A leucine just after a proline, near the start of a helix, was the landmark of this site: all three helices of the starting 92-residue minibinder converged on it. The target was a type II toxin-antitoxin system RatA family toxin from a Gammaproteobacteria bacterium.

Target sequence: MPAHATRRTLPWSCEQLFDLAADVERYPEFIPGWQNVRVLERSNNRLTVEQCLGLGPLQHCFTSSAVLERPSRLTVSSSDEPFRELHIEWLFEAAGNHCITTLTVSLEIDNPLLENAAETLFILGSDDIIARFEQRAREVFGVNHDNSRE

Starting binder: MSAIEEFPEEEKEYVKEEVREFIREFFEFIDLIRSGKADEEAYERFKRRLKELDKIYKEFRASLSEEELEEDDEEIREYMEYMREKFEEERR

Predicted complex (target, then binder):
């Protein structure tokens, strides 16, 4: 399956945006369909993460490995059922006072109907995910508020 | 003799139509969820429908030649993309 990528240039540092993306336990607060996130193990630049993805009560829970390359890249992968492979990448590229933020999702599932359905869910969700990520950054970092200048 | 072990042509068309119907049902279900109108029976109906189709679809795929598999892959991709584009247009 071809990877699907969504990109936005955001007015915060890549360090700030990386740290926001790396706080995976907060994803349920702003990313629809992401639920019940637990960090099972944290060592060096790796996390073992348990989470549920789905549509309300219709969800699949699985374990993934996250690799943290601060501040430029966060990679999540899993081979838990139903995925033969799931790969999610956050890429942060500095552009002056801005950060080009790219979210990429690719997956393989042996059933092509299920694969296309899952891909569609990620496509429809990833545009929303980037937008919600931006809104969350605005709430957390506050640089868009007039008071932040003072 | 090998034709006896393959899906009859009318059975193949039936499965293809069921796949297209499922794809339509999938987008209807997404719409119900996003609008807050999906109740527990909607979730159970979709889950049951997916499970039933998955069984028939696996048998169908097992009967296909490599060329037919590629054609089915493309048909699913094209119809899924068509429905997604319609879904996105209605939400804009």
């Amino acid at each position: 399956m071809p990877a699907h990528a969504t990109r936005r240039t955001l007015p915060w540092s890549c360090e700030q945006l990386f740290d926001l993306a790396a706080d995976v336990e907060r994803y349920p607060e702003f990313i629809p369909g992401w639920q019940n996130v637990r960090v099972l193990e944290r060592s060096n630049n790796r996390l073992t993460v348990e989470q549920c993805l789905g549509l309300g009560p219709l969800q699949h829970c699985f374990t993934s490995s996250a690799v943290l390359e601060r501040p430029s890249r966060l990679t999540v992968s899993s081979s838990d059922e139903p995925f033969r492979e799931l790969h999610i990448e956050w890429l942060f590229e500095a552009a002056g006072n801005h950060c080009i933020t790219t979210l990429t999702v690719s997956l393989e599932i042996d059933n092509p109907l299920l694969e296309n359905a899952a891909e569609t869910l990620f496509i429809l969700g990833s545009d929303d995910i980037i937008a919600r990520f931006e809104q969350r950054a605005r709430e957390v970092f506050g640089v868009n508020h007039d008071n932040s200048r003072e | 003799m090998s034709a006896i072990e393959e899906f009859p042509e009318e059975e193949k068309e039936y499965v293809k139509e069921e796949v297209r119907e499922f794809i339509r049902e999938f987008f209807e279900f997404i719409d119900l969820i996003r609008s807050g109108k999906a109740d527990e029976e909607a979730y159970e109906r979709f889950k049951r429908r997916l499970k039933e189709l998955d069984k028939i679809y696996k048998e169908f795929r097992a009967s296909l030649s490599e060329e037919e598999l590629e054609e089915d892959d493309e048909e699913i991709r094209e119809y899924m993309e068509y429905m997604r584009e319609k879904f996105e247009e209605e939400r804009r």

That leucine was target L113. The largely hydrophobic site ran along its helix from P112 to L124 and took in a neighbouring turn, L55 to L58. All structures and binding effects described here were computed, not measured.

## Variant 1

M1P+I33V+R61Y changed the binder's free N-terminus, I33 against target L55, and R61 against target P112. The binder was predicted to bind far worse. V33 still reached L55, but Y61 found no stable partner and the pose shifted, pulling binder F22 and I23 off target L113. Losing the arginine may have unseated that end of the interface.

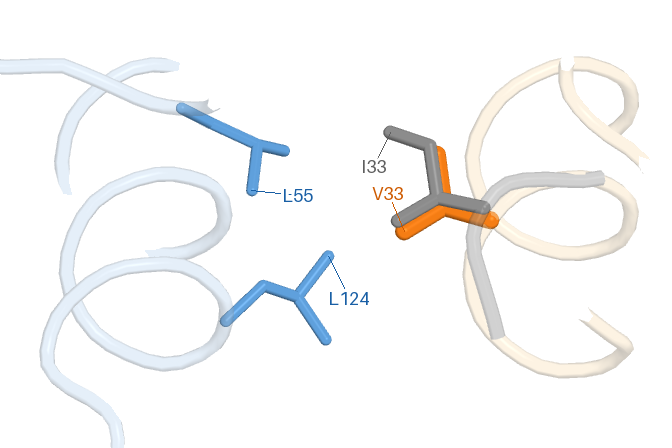
I33V near target L55 and L124, with the old binder laid onto the new pose, the old side chain gray, the new one orange and target residues blue. Dashes in these pictures mark polar contacts in a single prediction; some don't hold up in repeat predictions, and the text doesn't count them.

## Variant 2

In L53F+R61I+R77V, the outgoing L53 had rested on target L113 and R61 on P112, while R77 had grazed N116. Predicted affinity came out far behind the parent's. No reliable pose emerged, so crowding of target L113 by the phenylalanine and loss of the arginine's reach were only possible explanations.

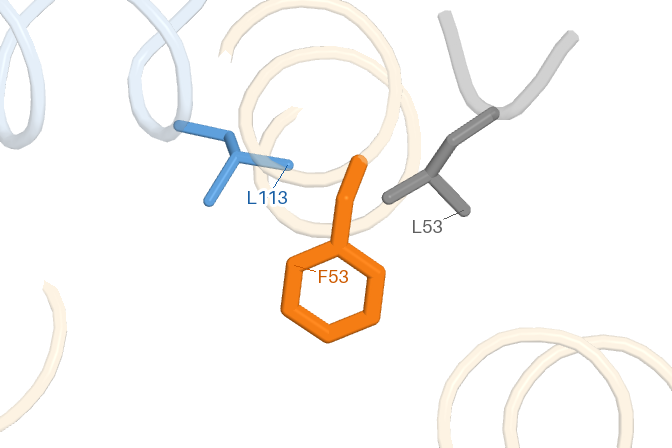
L53F beside target L113, with the variant laid onto the parent's pose.

## Variant 3

F26L+R77T+R84D replaced the peripheral R77 and two broad contacts: F26 on target A117, T120 and L121, and R84 on target T120, I123 and L124. In the modelling, this severely compromised binding. The binder could not be placed with confidence. Plausibly the shorter side chains left too much of the target helix uncovered.

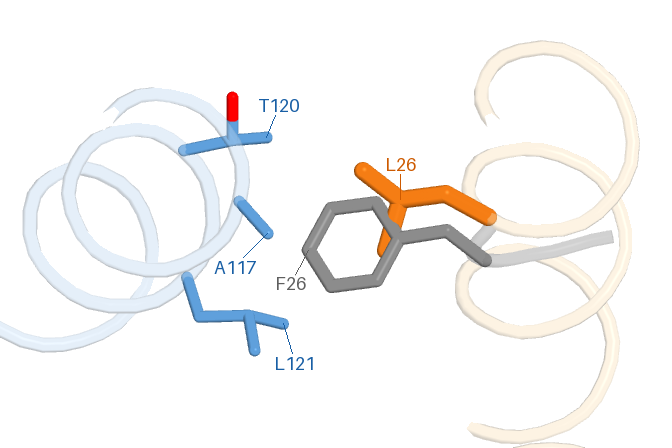
F26L with target A117, T120 and L121.

## Variant 4

F26Y+D73N+I76S added a hydroxyl to the ring lying on target A117, T120 and L121. It also changed D73, at the fringe of target P112, and I76, on target L113 and N116. The computed effect on binding was strongly negative. There was no trustworthy pose to inspect, but putting hydroxyls into two nonpolar contacts probably carried a desolvation cost.

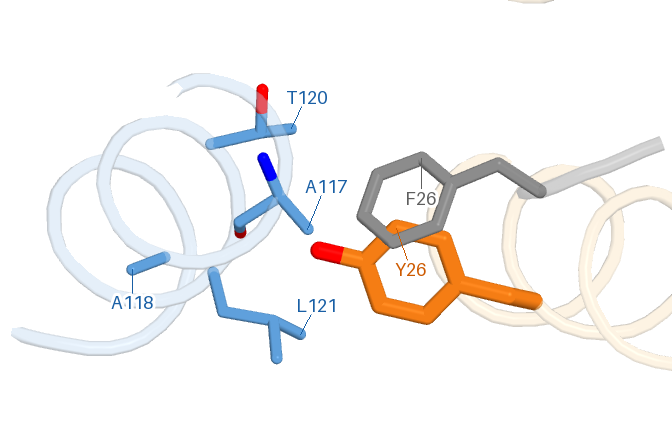
F26Y with target A117, A118, T120 and L121.

## Variant 5

F29Y+Y43A+R77K mainly concerned the target's turn, where binder F29 had touched L58 and binder Y43 had covered P57 and L58. R77 had only skimmed target N116. The complex was predicted to bind more tightly, and this variant became the parent.

Y29 kept the contact with target L58, added packing on L55 and formed a hydrogen bond to the L55 backbone. A43 still met target P57 and L58, and K77 remained marginal. Turns often leave backbone groups available to a well-placed hydroxyl, so Y29 seemed the likeliest contributor, although it was not tested alone.

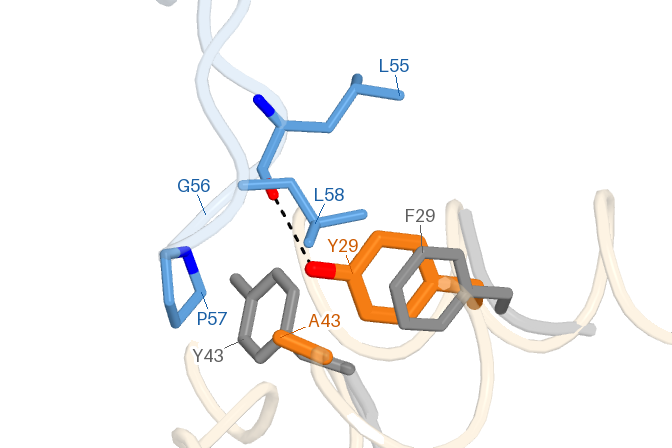
Y43A and F29Y with target L55, G56, P57 and L58.

## Variant 6

R34K+F46Y+L50F altered R34, which had brushed target L124, F46 on target L58, and L50 on target L114. Predicted binding was sharply down against the parent. K34 gained a salt bridge to target D128, but both new rings settled on target P57, and binder Y29 lost its hydrogen bond and packing with L55. The ion pair apparently could not repay the disturbance at the turn.

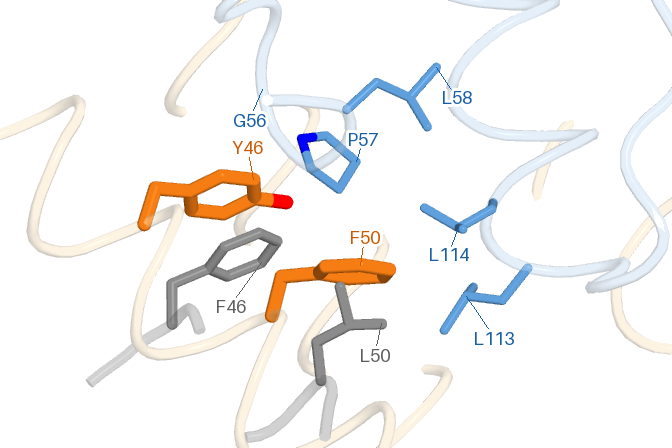
L50F and F46Y with target G56, P57, L58, L113 and L114.

## Variant 7

I30M+L53K+E88D replaced residues lying on target L121, L113 and L124, respectively. Together the mutations made the modelled binding much worse. M30 held its contact, but K53 had no stable partner and D88 hardly reached L124. Binder I76 also came off L113, and R84 off L124. A charge beside the target's central leucine was a likely liability.

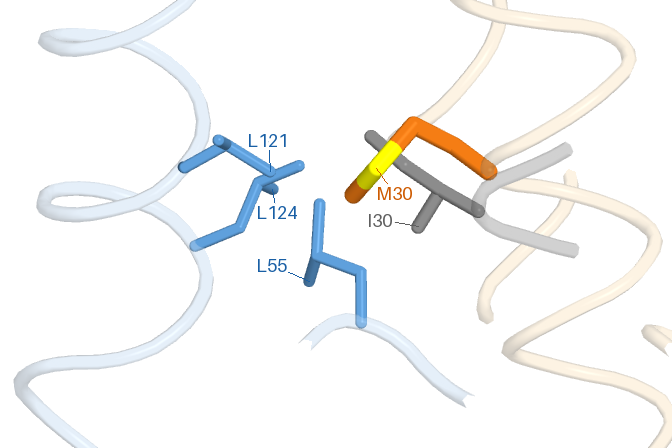
I30M with target L55, L121 and L124.

## Variant 8

F46V+Y57L+R61V shortened F46, on target L58, along with Y57 and R61, both on target P112. Computed affinity fell far behind the parent's. No dependable binding mode was found. Removing bulk at both the turn and the start of the target helix may have left too little to orient the binder.

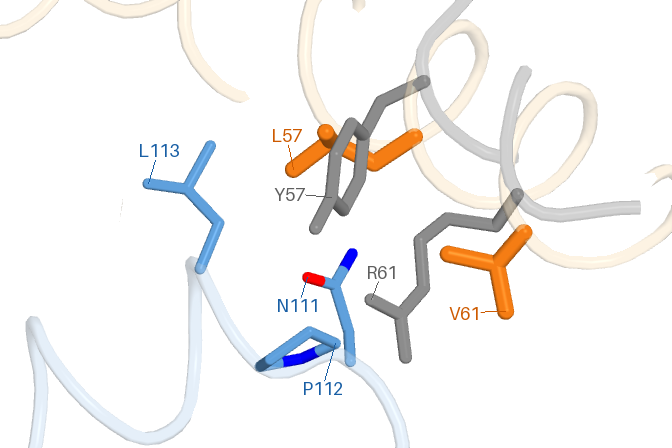
Y57L and R61V with target N111, P112 and L113, the variant laid onto the parent's pose.

## Variant 9

A43Y+K55E+Y57E restored tyrosine where alanine had met target P57 and L58. Binder K55 had made no lasting contact, and binder Y57 had leaned on target P112. The set appeared, in prediction, to compromise binding badly. None of the new residues engaged the target steadily, and binder K47 lost target L58. The larger ring may have fitted the remodelled contact poorly, or the added negative charge may have been unfavorable.

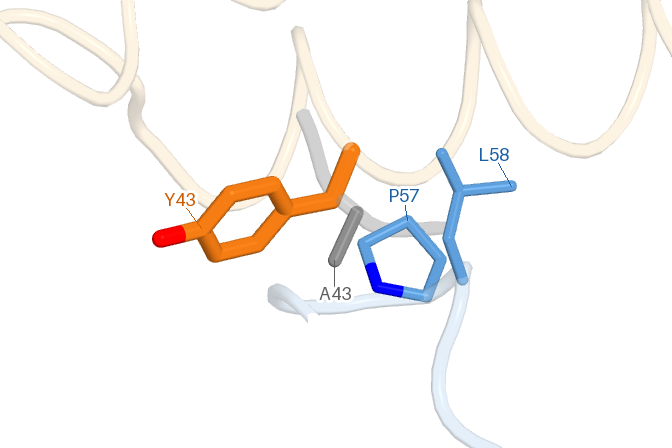
A43Y with target P57 and L58.

## Variant 10

R34Y+K47R+R84Q exchanged three basic residues: R34 at the edge of target L124, K47 on L58, and R84 across T120, I123 and L124. The predicted effect on binding was negative. Y34 and R47 behaved like their predecessors, whereas Q84 no longer reached target I123. That suggested arginine's length was useful here as packing surface.

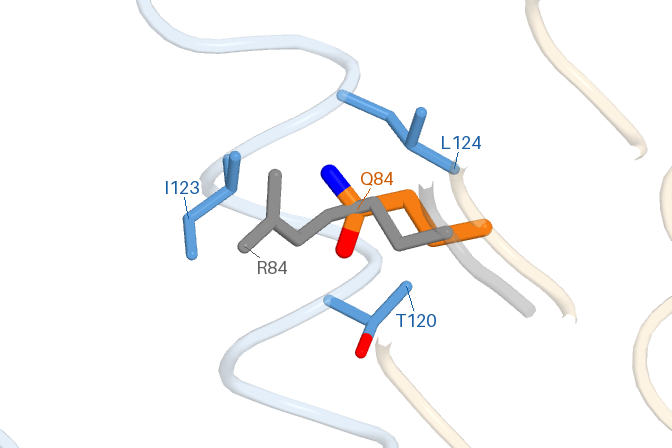
R84Q with target T120, I123 and L124.

## Variant 11

I30E+R34L+A43T changed I30 on target L121, R34 near L124, and A43 on P57 and L58. The complex was expected to bind far less tightly than the parent's. The pose was too uncertain to assign contacts. A carboxylate facing target L121 would be costly to bury, and a branched threonine might also have sat awkwardly at the turn.

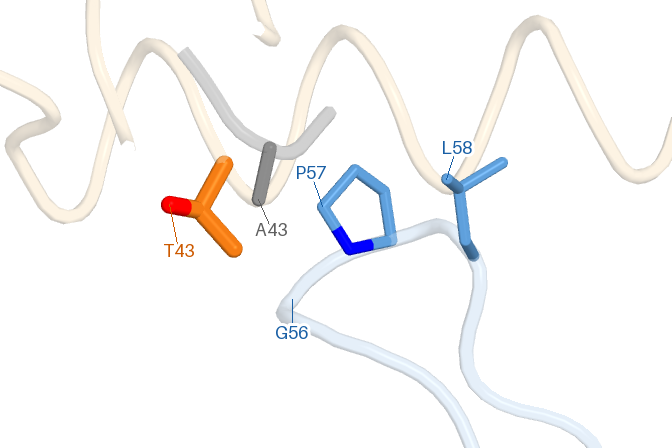
A43T with target G56, P57 and L58.

## Variant 12

R34K+F46L+D54E was chemically conservative. R34 had grazed target L124, F46 had pressed against L58, and D54 had hydrogen-bonded to N111. Modelled binding was steeply down against the parent. L46 and E54 made only glancing contacts, the bond to target N111 was gone, and binder Y29 lost its packing on L55. K34 formed no salt bridge this time. Exact shape and length seemed to matter more than chemical class.

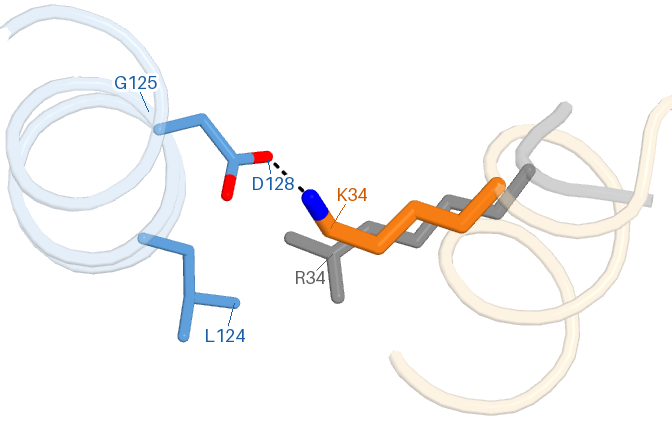
R34K with target L124, G125 and D128.

## Variant 13

F22W+A43W+D73M enlarged F22 on target L113, A43 on P57 and L58, and D73 at the margin of P112. This made the predicted binding far worse. W43 spread over the target's whole turn, W22 moved to A117, and M73 met P112 and L113. However, the pose shifted, and the hydrogen bonds from binder Y29 and D54 both broke. The added bulk probably gained its contacts by pushing the binder out of register.

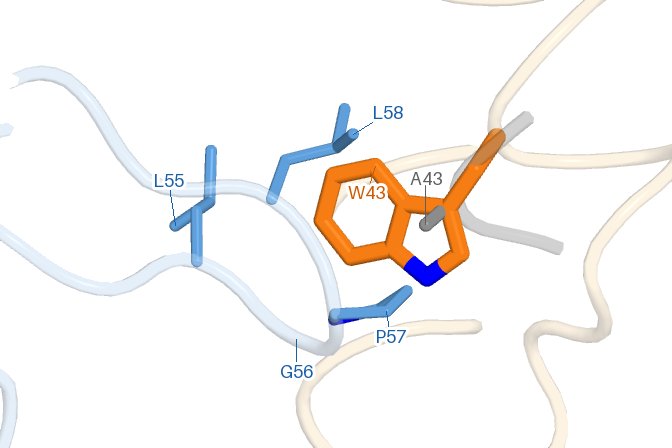
A43W with target L55, G56, P57 and L58.

## Variant 14

E28D+I33V+Y57H trimmed E28, which had no regular partner, I33 on target L55 and G56, and Y57 on target P112. Predicted affinity came out ahead, and this variant became the parent.

V33 kept both contacts, D28 stayed out of the interface, H57 only brushed target P112, and binder V19 eased off L113. These contacts did not explain the gain. I33V had also been in variant 1, which suggested that the loss there came from its companions or its context.

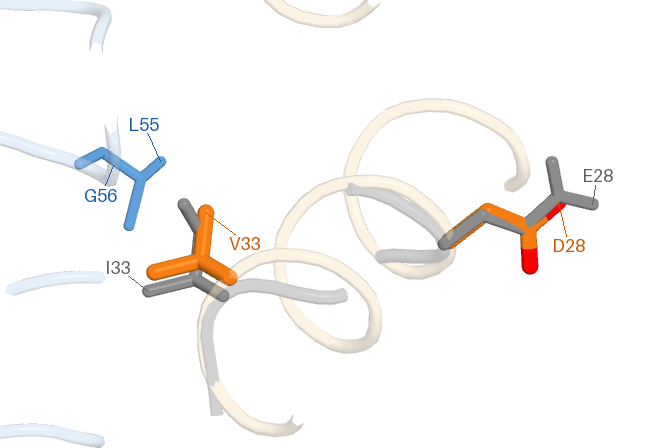
I33V and E28D with target L55 and G56.

## Variant 15

K47E+L53I+I76V reversed a charge next to target L58, and reshaped L53 on target L113 and I76 on P112, L113 and N116. By computation, the set appeared neutral, so the parent stayed. E47 still lay on L58, I53 loosened from L113, and V76 lost only P112. Modest aliphatic swaps seemed tolerable, presumably because the target leucine's surroundings stayed nonpolar.

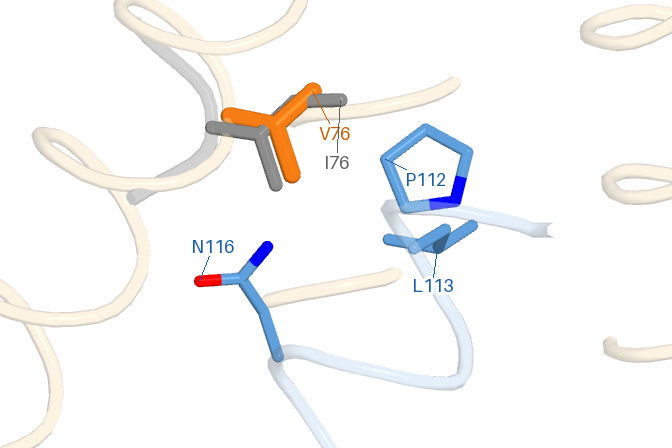
I76V with target P112, L113 and N116.

## Variant 16

L53I+E59A+R91N combined the same swap against target L113 with mutations at two positions lacking stable contacts. The predicted effect on binding was neutral, and the parent was kept. I53 again just grazed L113, binder M80 lost target T120, and A59 and N91 stayed uninvolved. This supported some latitude in aliphatic shape at position 53.

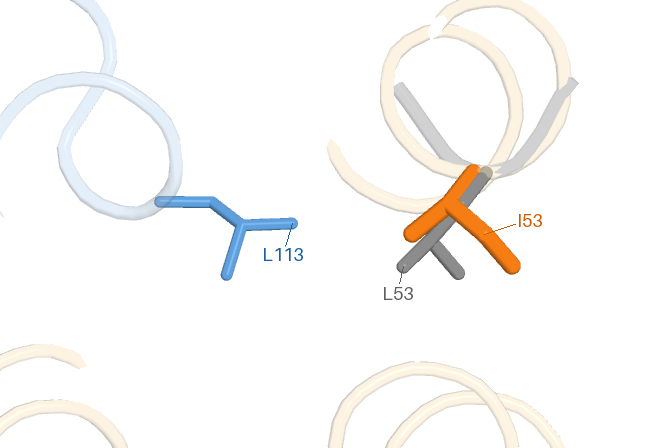
L53I with target L113.

## Variant 17

V19A+D31Q+K47E changed V19, in faint contact with target L113, the unengaged D31, and K47 on target L58. The complex was predicted to bind less tightly than the parent's. Yet binder A19 and H57 now both rested on L113, and E47 retained L58. The contacts offered no clear cause, and K47E had already been tolerated in other company.

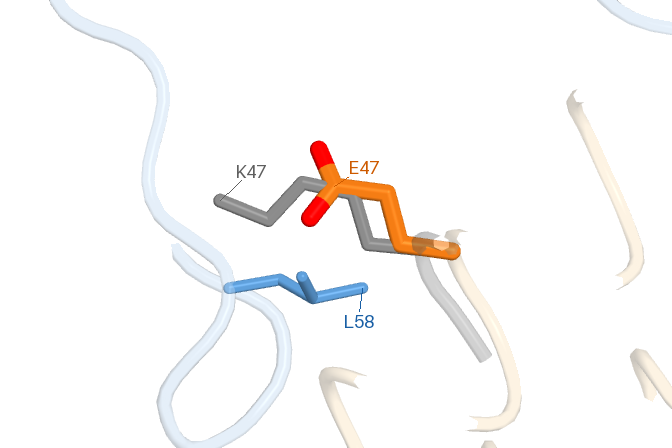
K47E with target L58.

## The resulting design

The best design was variant 14, which carried E28D+F29Y+I33V+Y43A+Y57H+R77K relative to the start. It was predicted to bind far better than the starting binder, with a confidently modelled interface.

Final binder: MSAIEEFPEEEKEYVKEEVREFIREFFDYIDLVRSGKADEEAAERFKRRLKELDKIHKEFRASLSEEELEEDDEEIKEYMEYMREKFEEERR

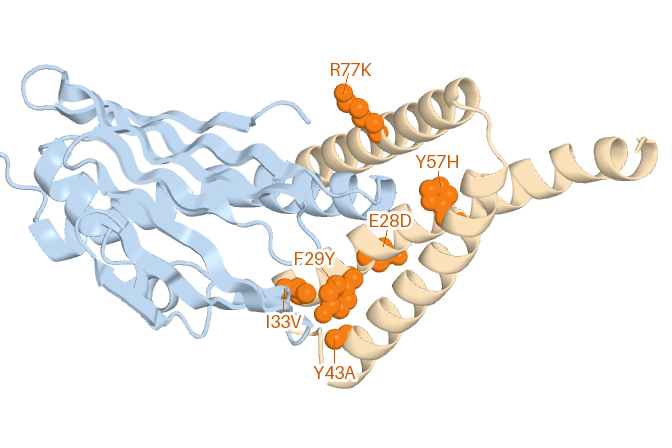
The whole final complex, with the target pale blue, the binder pale orange and side chains that differ from the start as orange spheres.

## What this target wants

The predictions favored continuous nonpolar cover along the target helix. Binder F22, I23, L53 and I76 surrounded target L113, with some freedom among aliphatic residues at 53 and 76. Binder F26, F27, I30 and M80 covered the middle of the helix, while the long R84, with F87 and E88, reached target L124. At the other end, the better designs kept binder R61 on target P112 and binder D54 hydrogen-bonded to N111.

At the target's turn, the predictions favored a binder with tyrosine at 29 to bond with the L55 backbone, phenylalanine at 46 against L58, and small side chains at 33 and 43.

Because mutations always came in groups, individual penalties remained inferences. The predictions argued against charges at binder positions 30 and 53, hydroxyls at 26 and 76, shorter residues at 61 and 84, and extra bulk at 43 and 50. Neither a new salt bridge nor broader packing improved predicted binding when existing hydrogen bonds were lost along the way.